The target is an ABM domain-containing protein from Exophiala.

Target sequence: MPIPVLVTVYPESDKVSRVEELVKWVTEEVRKNEPAVSDYRSYEGRGDEPEHTVFMIFFHIENEEELHKRKSLPHHQHIAKVTDEEQLMRRPLKYVVLNGLTQWSR

Starting nanobody, numbered sequentially along the chain: QVQLVESGGGLVQAGGSLRLSCAASGRPLSIYYMGWFRQAPGKERESVAAISWNGGITHYADSVKGRFTISRDNSKNTVYLQMNSLKPEDTAVYYCAALDSFGGLRAGWYDYWGQGTQVTVSS

Every structure here, and every verdict on whether binding rises, falls or holds, is computed rather than measured.

## Candidate 1

Compared with the starting nanobody, our first working design, p.Trp53Ile + p.Leu105Glu shows a large loss of predicted affinity. Trp53 in CDR2 rests against the target's Lys71, while Leu105 in CDR3 grazes its Asp84. The mutant cannot be placed reliably, but losing a broad ring and bringing like charges together could both hurt.

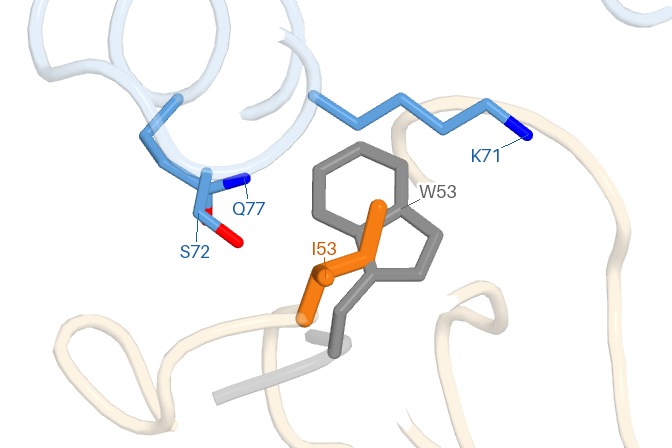
Position 53, p.Trp53Ile, with the old side chain gray, the new one orange and the target's Lys71, Ser72 and Gln77 blue. Dashes in these pictures mark polar contacts in a single prediction; only those that persist from model to model count as bonds in the text.

## Candidate 2

The modelled p.Ser101Val + p.Trp109Ile variant seems a much weaker binder. In CDR3, Ser101 hydrogen-bonds to the target's Leu93 backbone, and Trp109 covers its Met89, Arg91 and Pro92. Valine has no hydroxyl and isoleucine offers less surface, though no dependable complex emerges to show which matters.

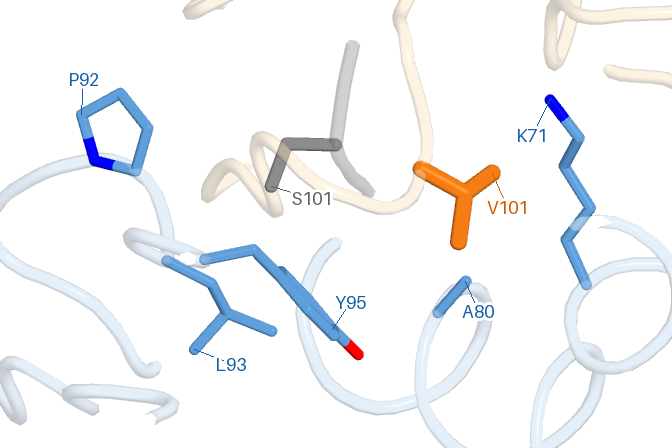
p.Ser101Val near the target's Pro92, Leu93 and Tyr95.

## Candidate 3

Predicted affinity for p.Ile57Thr + p.Phe102Trp stays about the same. Thr57 in CDR2 replaces packing on the target's Gln77 with hydrogen bonds. Trp102 in CDR3 keeps the target's Ala80 and Leu93, exchanging Ile79 for Lys71 and His76, while the binder's Ile31 loses its backbone bond to Lys71. Gains and losses may cancel, and neither mutation is kept.

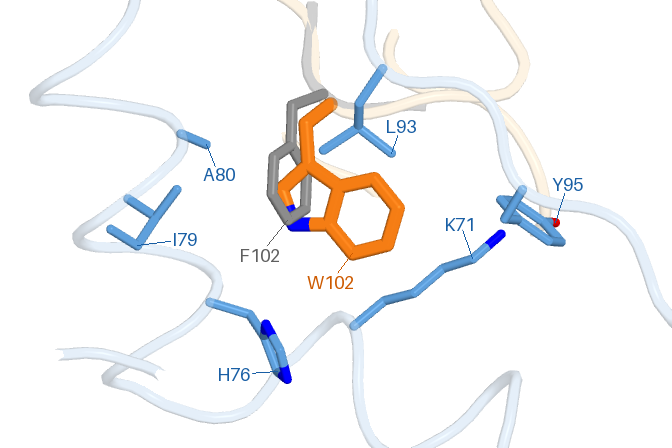
p.Phe102Trp among the target's Lys71, His76, Ile79, Ala80 and Leu93.

## Candidate 4

p.Ile31Asn + p.Ile57Arg is predicted to reduce affinity sharply. Ile31 in CDR1 leans on the target's His68, and Ile57 on its Gln77 and Lys81. Both hydrophobic side chains turn polar, and arginine might repel Lys81, but the mutant's placement is too uncertain to tell.

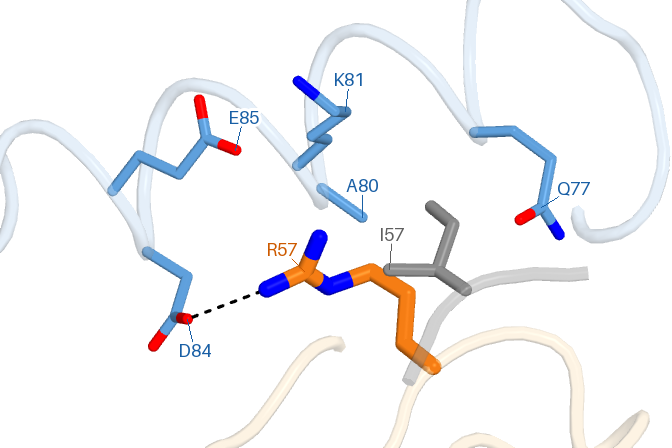
p.Ile57Arg near the target's Gln77, Lys81 and Asp84.

## Candidate 5

Grafting p.Arg106His + p.Trp109Leu onto the working design greatly loosens its predicted grip. Arg106 in CDR3 hydrogen-bonds to the target's Met89 backbone, beside the loop patch Trp109 covers. No convincing binding mode remains, perhaps because the smaller replacements cannot reach that loop as well.

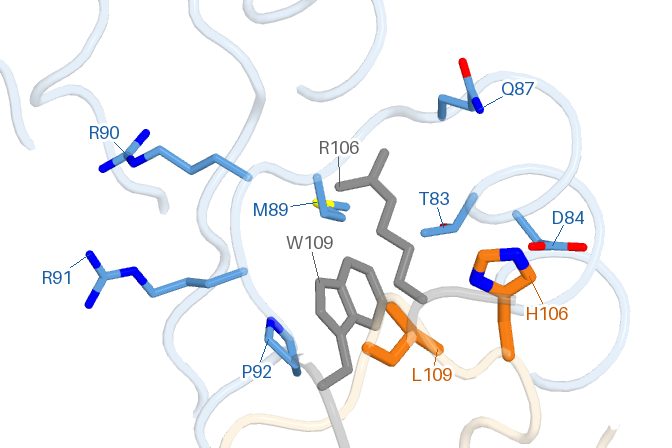
p.Arg106His and p.Trp109Leu by the target's Met89, Arg91 and Pro92.

## Candidate 6

The binder carrying p.Ile31Trp + p.Asn54Tyr shows a large gain in predicted affinity. Trp31 retains the contact with the target's His68 and the backbone bond to Lys71. In CDR2, Tyr54 gives up a hydrogen bond to the target's Gln77 but lies against Lys71 as well as Ser72. Nearby, the binder picks up contacts with the target's Ala80 and Thr83. The rings plausibly cover this helical surface more fully, and the pair enters the working design.

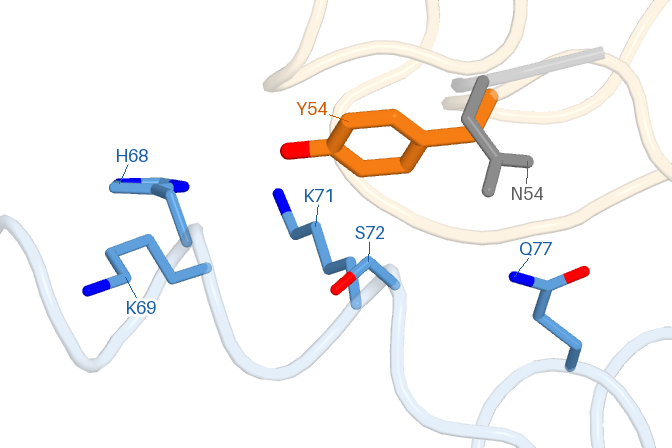
p.Asn54Tyr beside the target's Lys71, Ser72 and Gln77.

## Candidate 7

Modelled with the target, p.Ser101Asn + p.Phe102Ala appears much weaker. Asn101 preserves the bond to the target's Leu93 backbone and adds packing. Phe102, however, spans the target's Ile79, Ala80, Thr83 and Leu93, whereas alanine reaches only Ala80. That lost hydrophobic cover is the likelier cause.

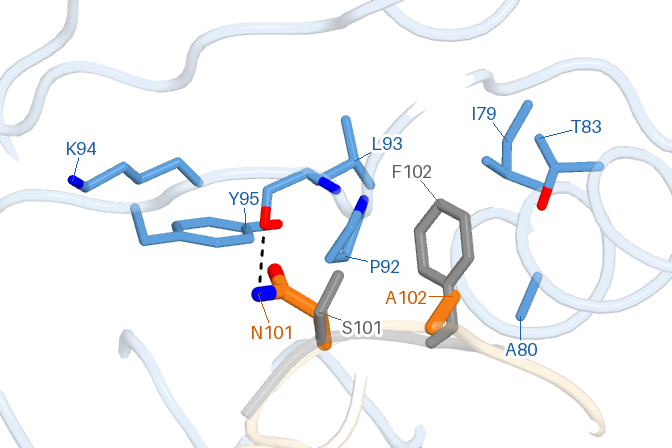
p.Ser101Asn and p.Phe102Ala with the target's Ile79, Ala80, Thr83 and Leu93.

## Candidate 8

Predicted affinity for p.Trp53Asp + p.Ser101Tyr falls steeply, and the model finds no trustworthy arrangement. Aspartate probably cannot replace Trp53's packing on the target's Lys71 and Ala80, while tyrosine may crowd the spot where Ser101 bonds to the target's Leu93.

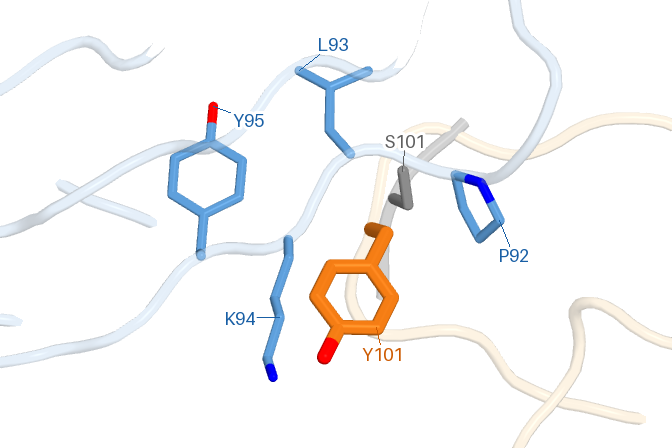
p.Ser101Tyr beside the target's Pro92, Leu93 and Lys94.

## Candidate 9

p.Leu105Phe + p.Asp111Glu is predicted to enhance affinity. Neither CDR3 position has a steady contact beforehand, and Phe105 still lacks one. Glu111, one carbon longer than aspartate, forms a salt bridge with the target's Lys94, though Arg106 loses a hydrogen bond to the target's Gln87. The bridge may help, but the mutations are tested together, and both are kept.

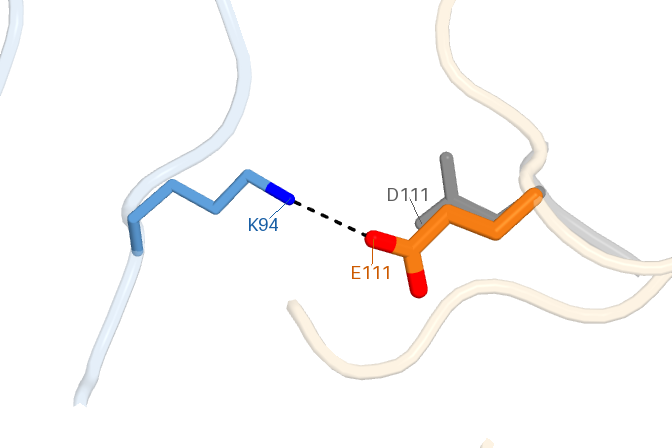
p.Asp111Glu with the target's Lys94.

## Candidate 10

Adding p.Trp31Leu + p.Tyr54Asn substantially weakens the predicted grip. Leu31 maintains the contacts with the target's His68 and Lys71, but Asn54 only brushes its Ser72 and Gln77. This points toward the missing tyrosine ring, without clearing position 31.

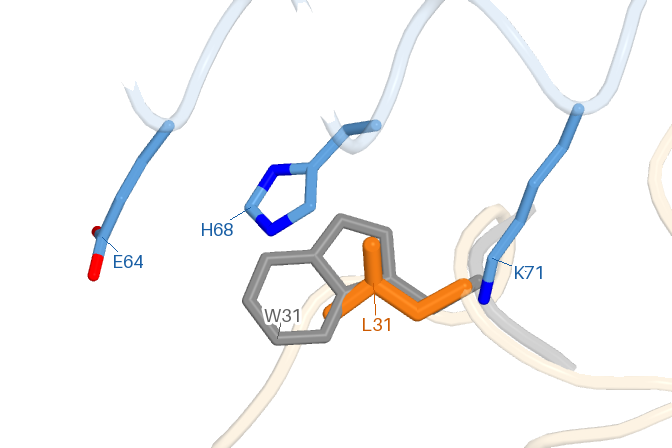
p.Trp31Leu near the target's Glu64, His68 and Lys71.

## Candidate 11

Against the working design, p.Tyr54Asn + p.Ser101Ile shows a large loss of computed affinity. Asn54 again lacks tyrosine's packing on the target's Lys71 and Ser72. Ile101 trades a hydrogen bond for contact with the target's Pro92, Leu93 and Lys94, which evidently cannot rescue the pair.

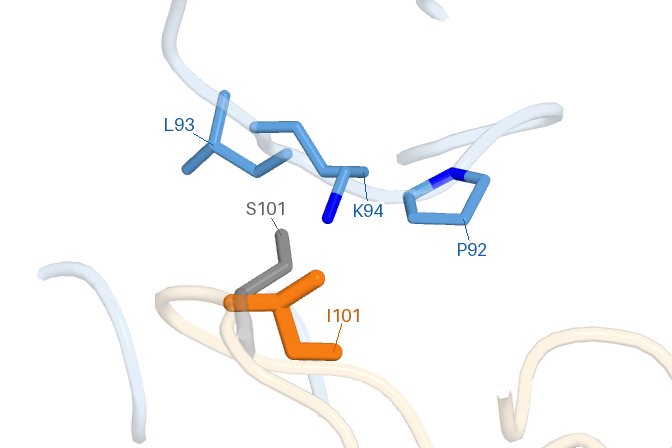
p.Ser101Ile by the target's Pro92, Leu93 and Lys94.

## Candidate 12

The modelled p.Asp100Leu + p.Gly103Asp variant looks far weaker and has no reliable placement. In CDR3, leucine cannot reproduce Asp100's salt bridge to the target's Lys71 or its hydrogen bond to Tyr95. Asp103 may also be repelled by the target's Asp84, which the glycine skims.

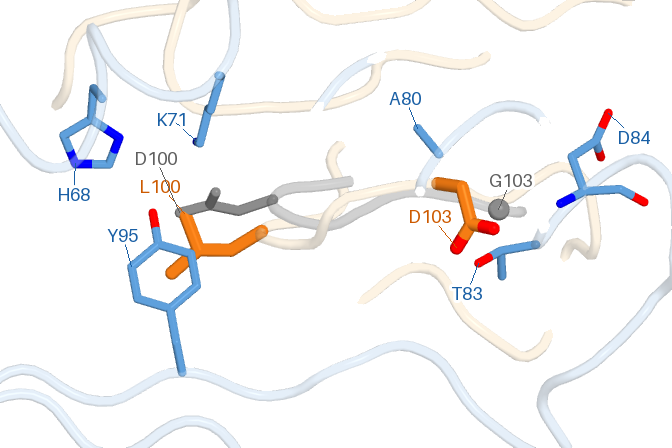
p.Asp100Leu and p.Gly103Asp with the target's Lys71, Asp84 and Tyr95.

## Candidate 13

Predicted affinity for p.Ser101Gly goes up. Serine's hydrogen bond disappears, but neighboring Phe102 now bonds backbone to backbone with the target's Leu93 and rests on its Tyr95. Asp100 drops its polar links to the target's Lys71 and Tyr95 and settles against Lys94. Glycine's flexibility probably lets CDR3 fit this stretch better, and it joins the working design.

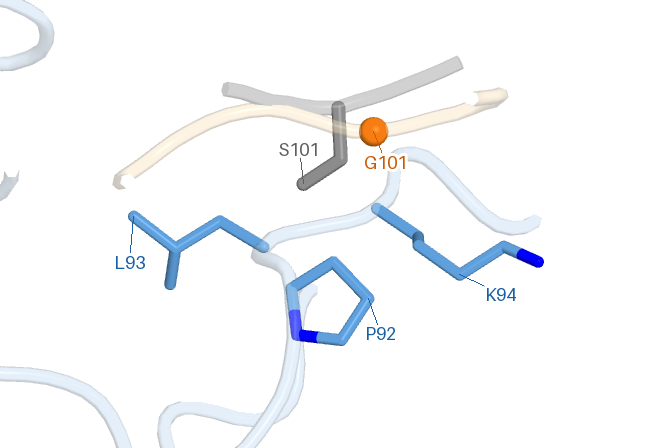
p.Ser101Gly beside the target's Pro92, Leu93 and Lys94.

## Candidate 14

p.Tyr54Phe + p.Arg106Gln is expected to reduce affinity. Phe54 still lies against the target's Lys71 and Ser72. Arg106 by now has a salt bridge to the target's Glu12 alongside its bond to Met89, and shorter, neutral glutamine holds neither, making it the likelier culprit.

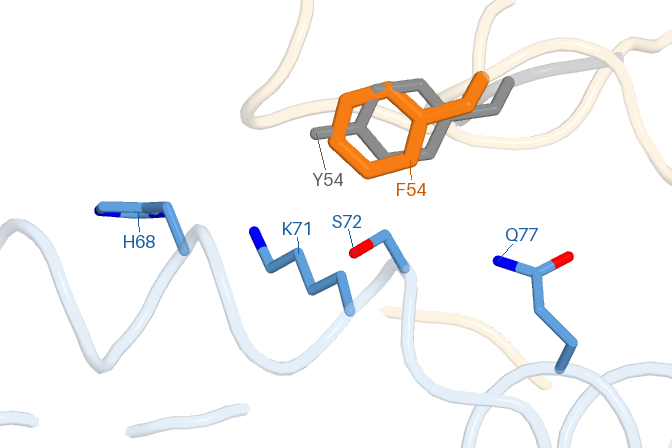
p.Tyr54Phe near the target's Lys71 and Ser72.

## Candidate 15

Introducing p.Trp53Tyr + p.Tyr54Gly greatly loosens the modelled grip. Tyr53 keeps the contact with the target's Lys71, but Gly54 makes no lasting contact. Asp100 regains its bridge to Lys71 while leaving Lys94, and Phe105 loses a contact it has developed with the target's Asp84. Once more, removing the ring at 54 accompanies a loss.

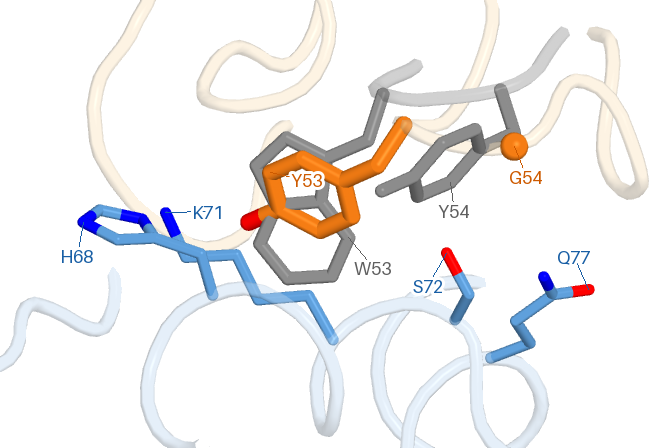
p.Trp53Tyr and p.Tyr54Gly by the target's Lys71 and Ser72.

## Candidate 16

The binder carrying p.Tyr33Phe + p.Tyr110Phe shows a gain in predicted affinity. Each mutation removes a hydroxyl, yet position 33 in CDR1 still only grazes the target's Ala80, and 110 in CDR3 has no steady contact. Trp53 gains packing on Ala80 while Leu99 leaves the target's Pro92. These shifts do not clearly explain the gain. Both mutations are carried forward.

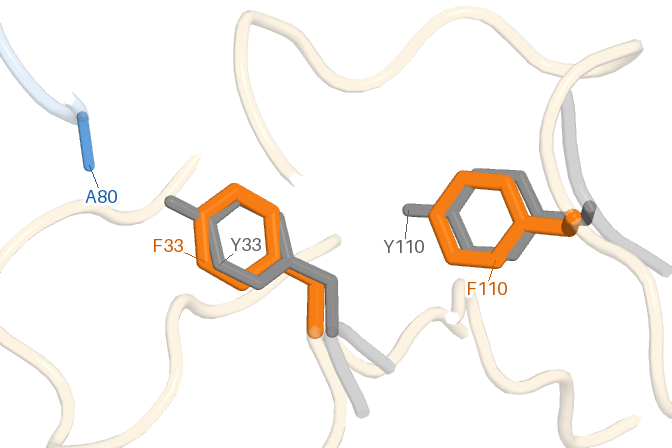
p.Tyr33Phe and p.Tyr110Phe, with the target's Ala80.

## Candidate 17

In the model, p.Trp53Asp + p.Trp109Val seems a far weaker binder, with no credible complex. One tryptophan covers the target's Lys71 and Ala80, the other its loop from Met89 to Pro92. Small replacements presumably leave both patches bare.

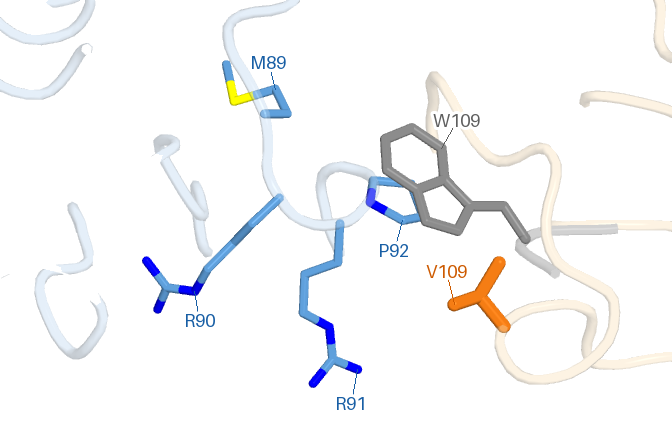
p.Trp109Val by the target's Met89, Arg90, Arg91 and Pro92.

## Candidate 18

Predicted affinity for p.Phe33Tyr + p.Trp109Asn drops sharply. Tyr33 only skims the target's Asp84. Asn109 retains just Pro92 from the target loop, and Arg106 loses its links to the target's Glu12 and Met89. New contacts elsewhere do not compensate, suggesting that Trp109 also helps hold nearby residues in place.

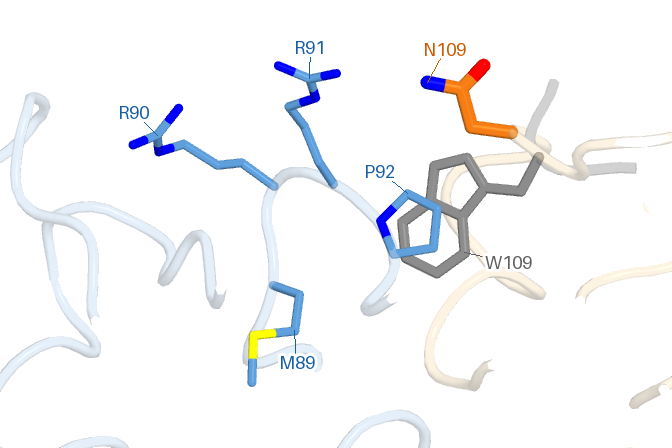
p.Trp109Asn near the target's Met89, Arg90, Arg91 and Pro92.

## Candidate 19

p.Glu111Gln is predicted to roughly preserve affinity. The salt bridge to the target's Lys94 fades to a glancing contact, so the charge appears dispensable here, which cautions against crediting that bridge for candidate 9. Glu111 stays.

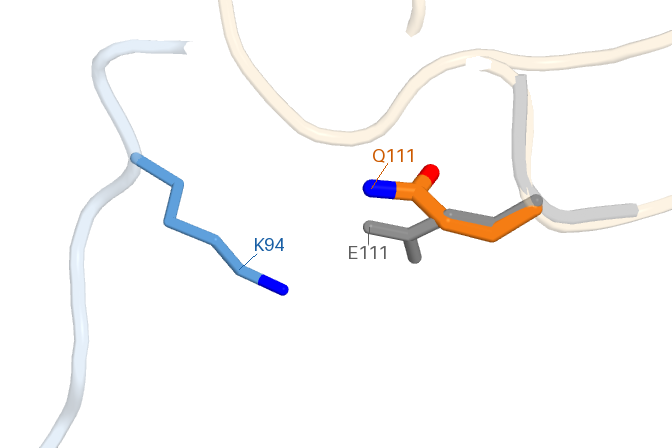
p.Glu111Gln with the target's Lys94.

## What this target wants

The best design is candidate 16, with a confidently modelled interface and predicted binding far above the start. It carries p.Ile31Trp + p.Tyr33Phe + p.Asn54Tyr + p.Ser101Gly + p.Leu105Phe + p.Tyr110Phe + p.Asp111Glu.

Final sequence: QVQLVESGGGLVQAGGSLRLSCAASGRPLSWYFMGWFRQAPGKERESVAAISWYGGITHYADSVKGRFTISRDNSKNTVYLQMNSLKPEDTAVYYCAALDGFGGFRAGWFEYWGQGTQVTVSS

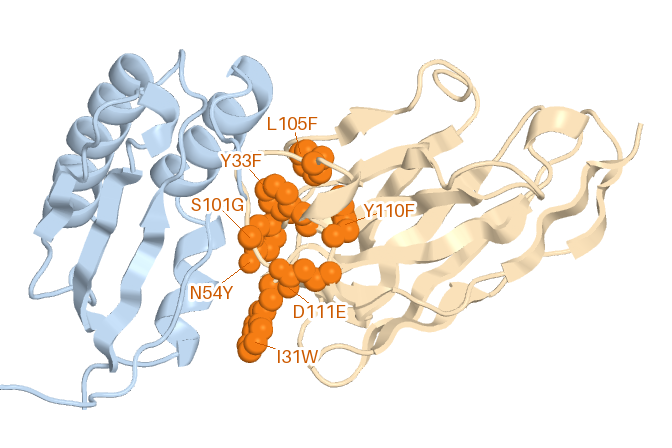
The whole final complex, with the target pale blue, the binder pale orange and side chains that differ from the start as orange spheres.

The predictions favor aromatic cover on the target's helices: binder Trp31 on His68, Trp53 on Lys71 and Ala80, and Tyr54 on Lys71 and Ser72. Binder Ile57 adds packing on Ala80 and Lys81, and His59 and Phe105 meet Asp84.

Along the target's loop, they favor flexible glycine at binder position 101, a large ring at 102 against Leu93 and Tyr95, arginine at 106 reaching Glu12 and Met89, and tryptophan at 109 across Met89 to Pro92. The charge at 111 looks optional.

They disfavor smaller, nonaromatic side chains at 53, 54, 102 and 109, and possibly bulk at 101 or acids near the target's Asp84. Those warnings all come from paired mutations, so each position's share remains an inference.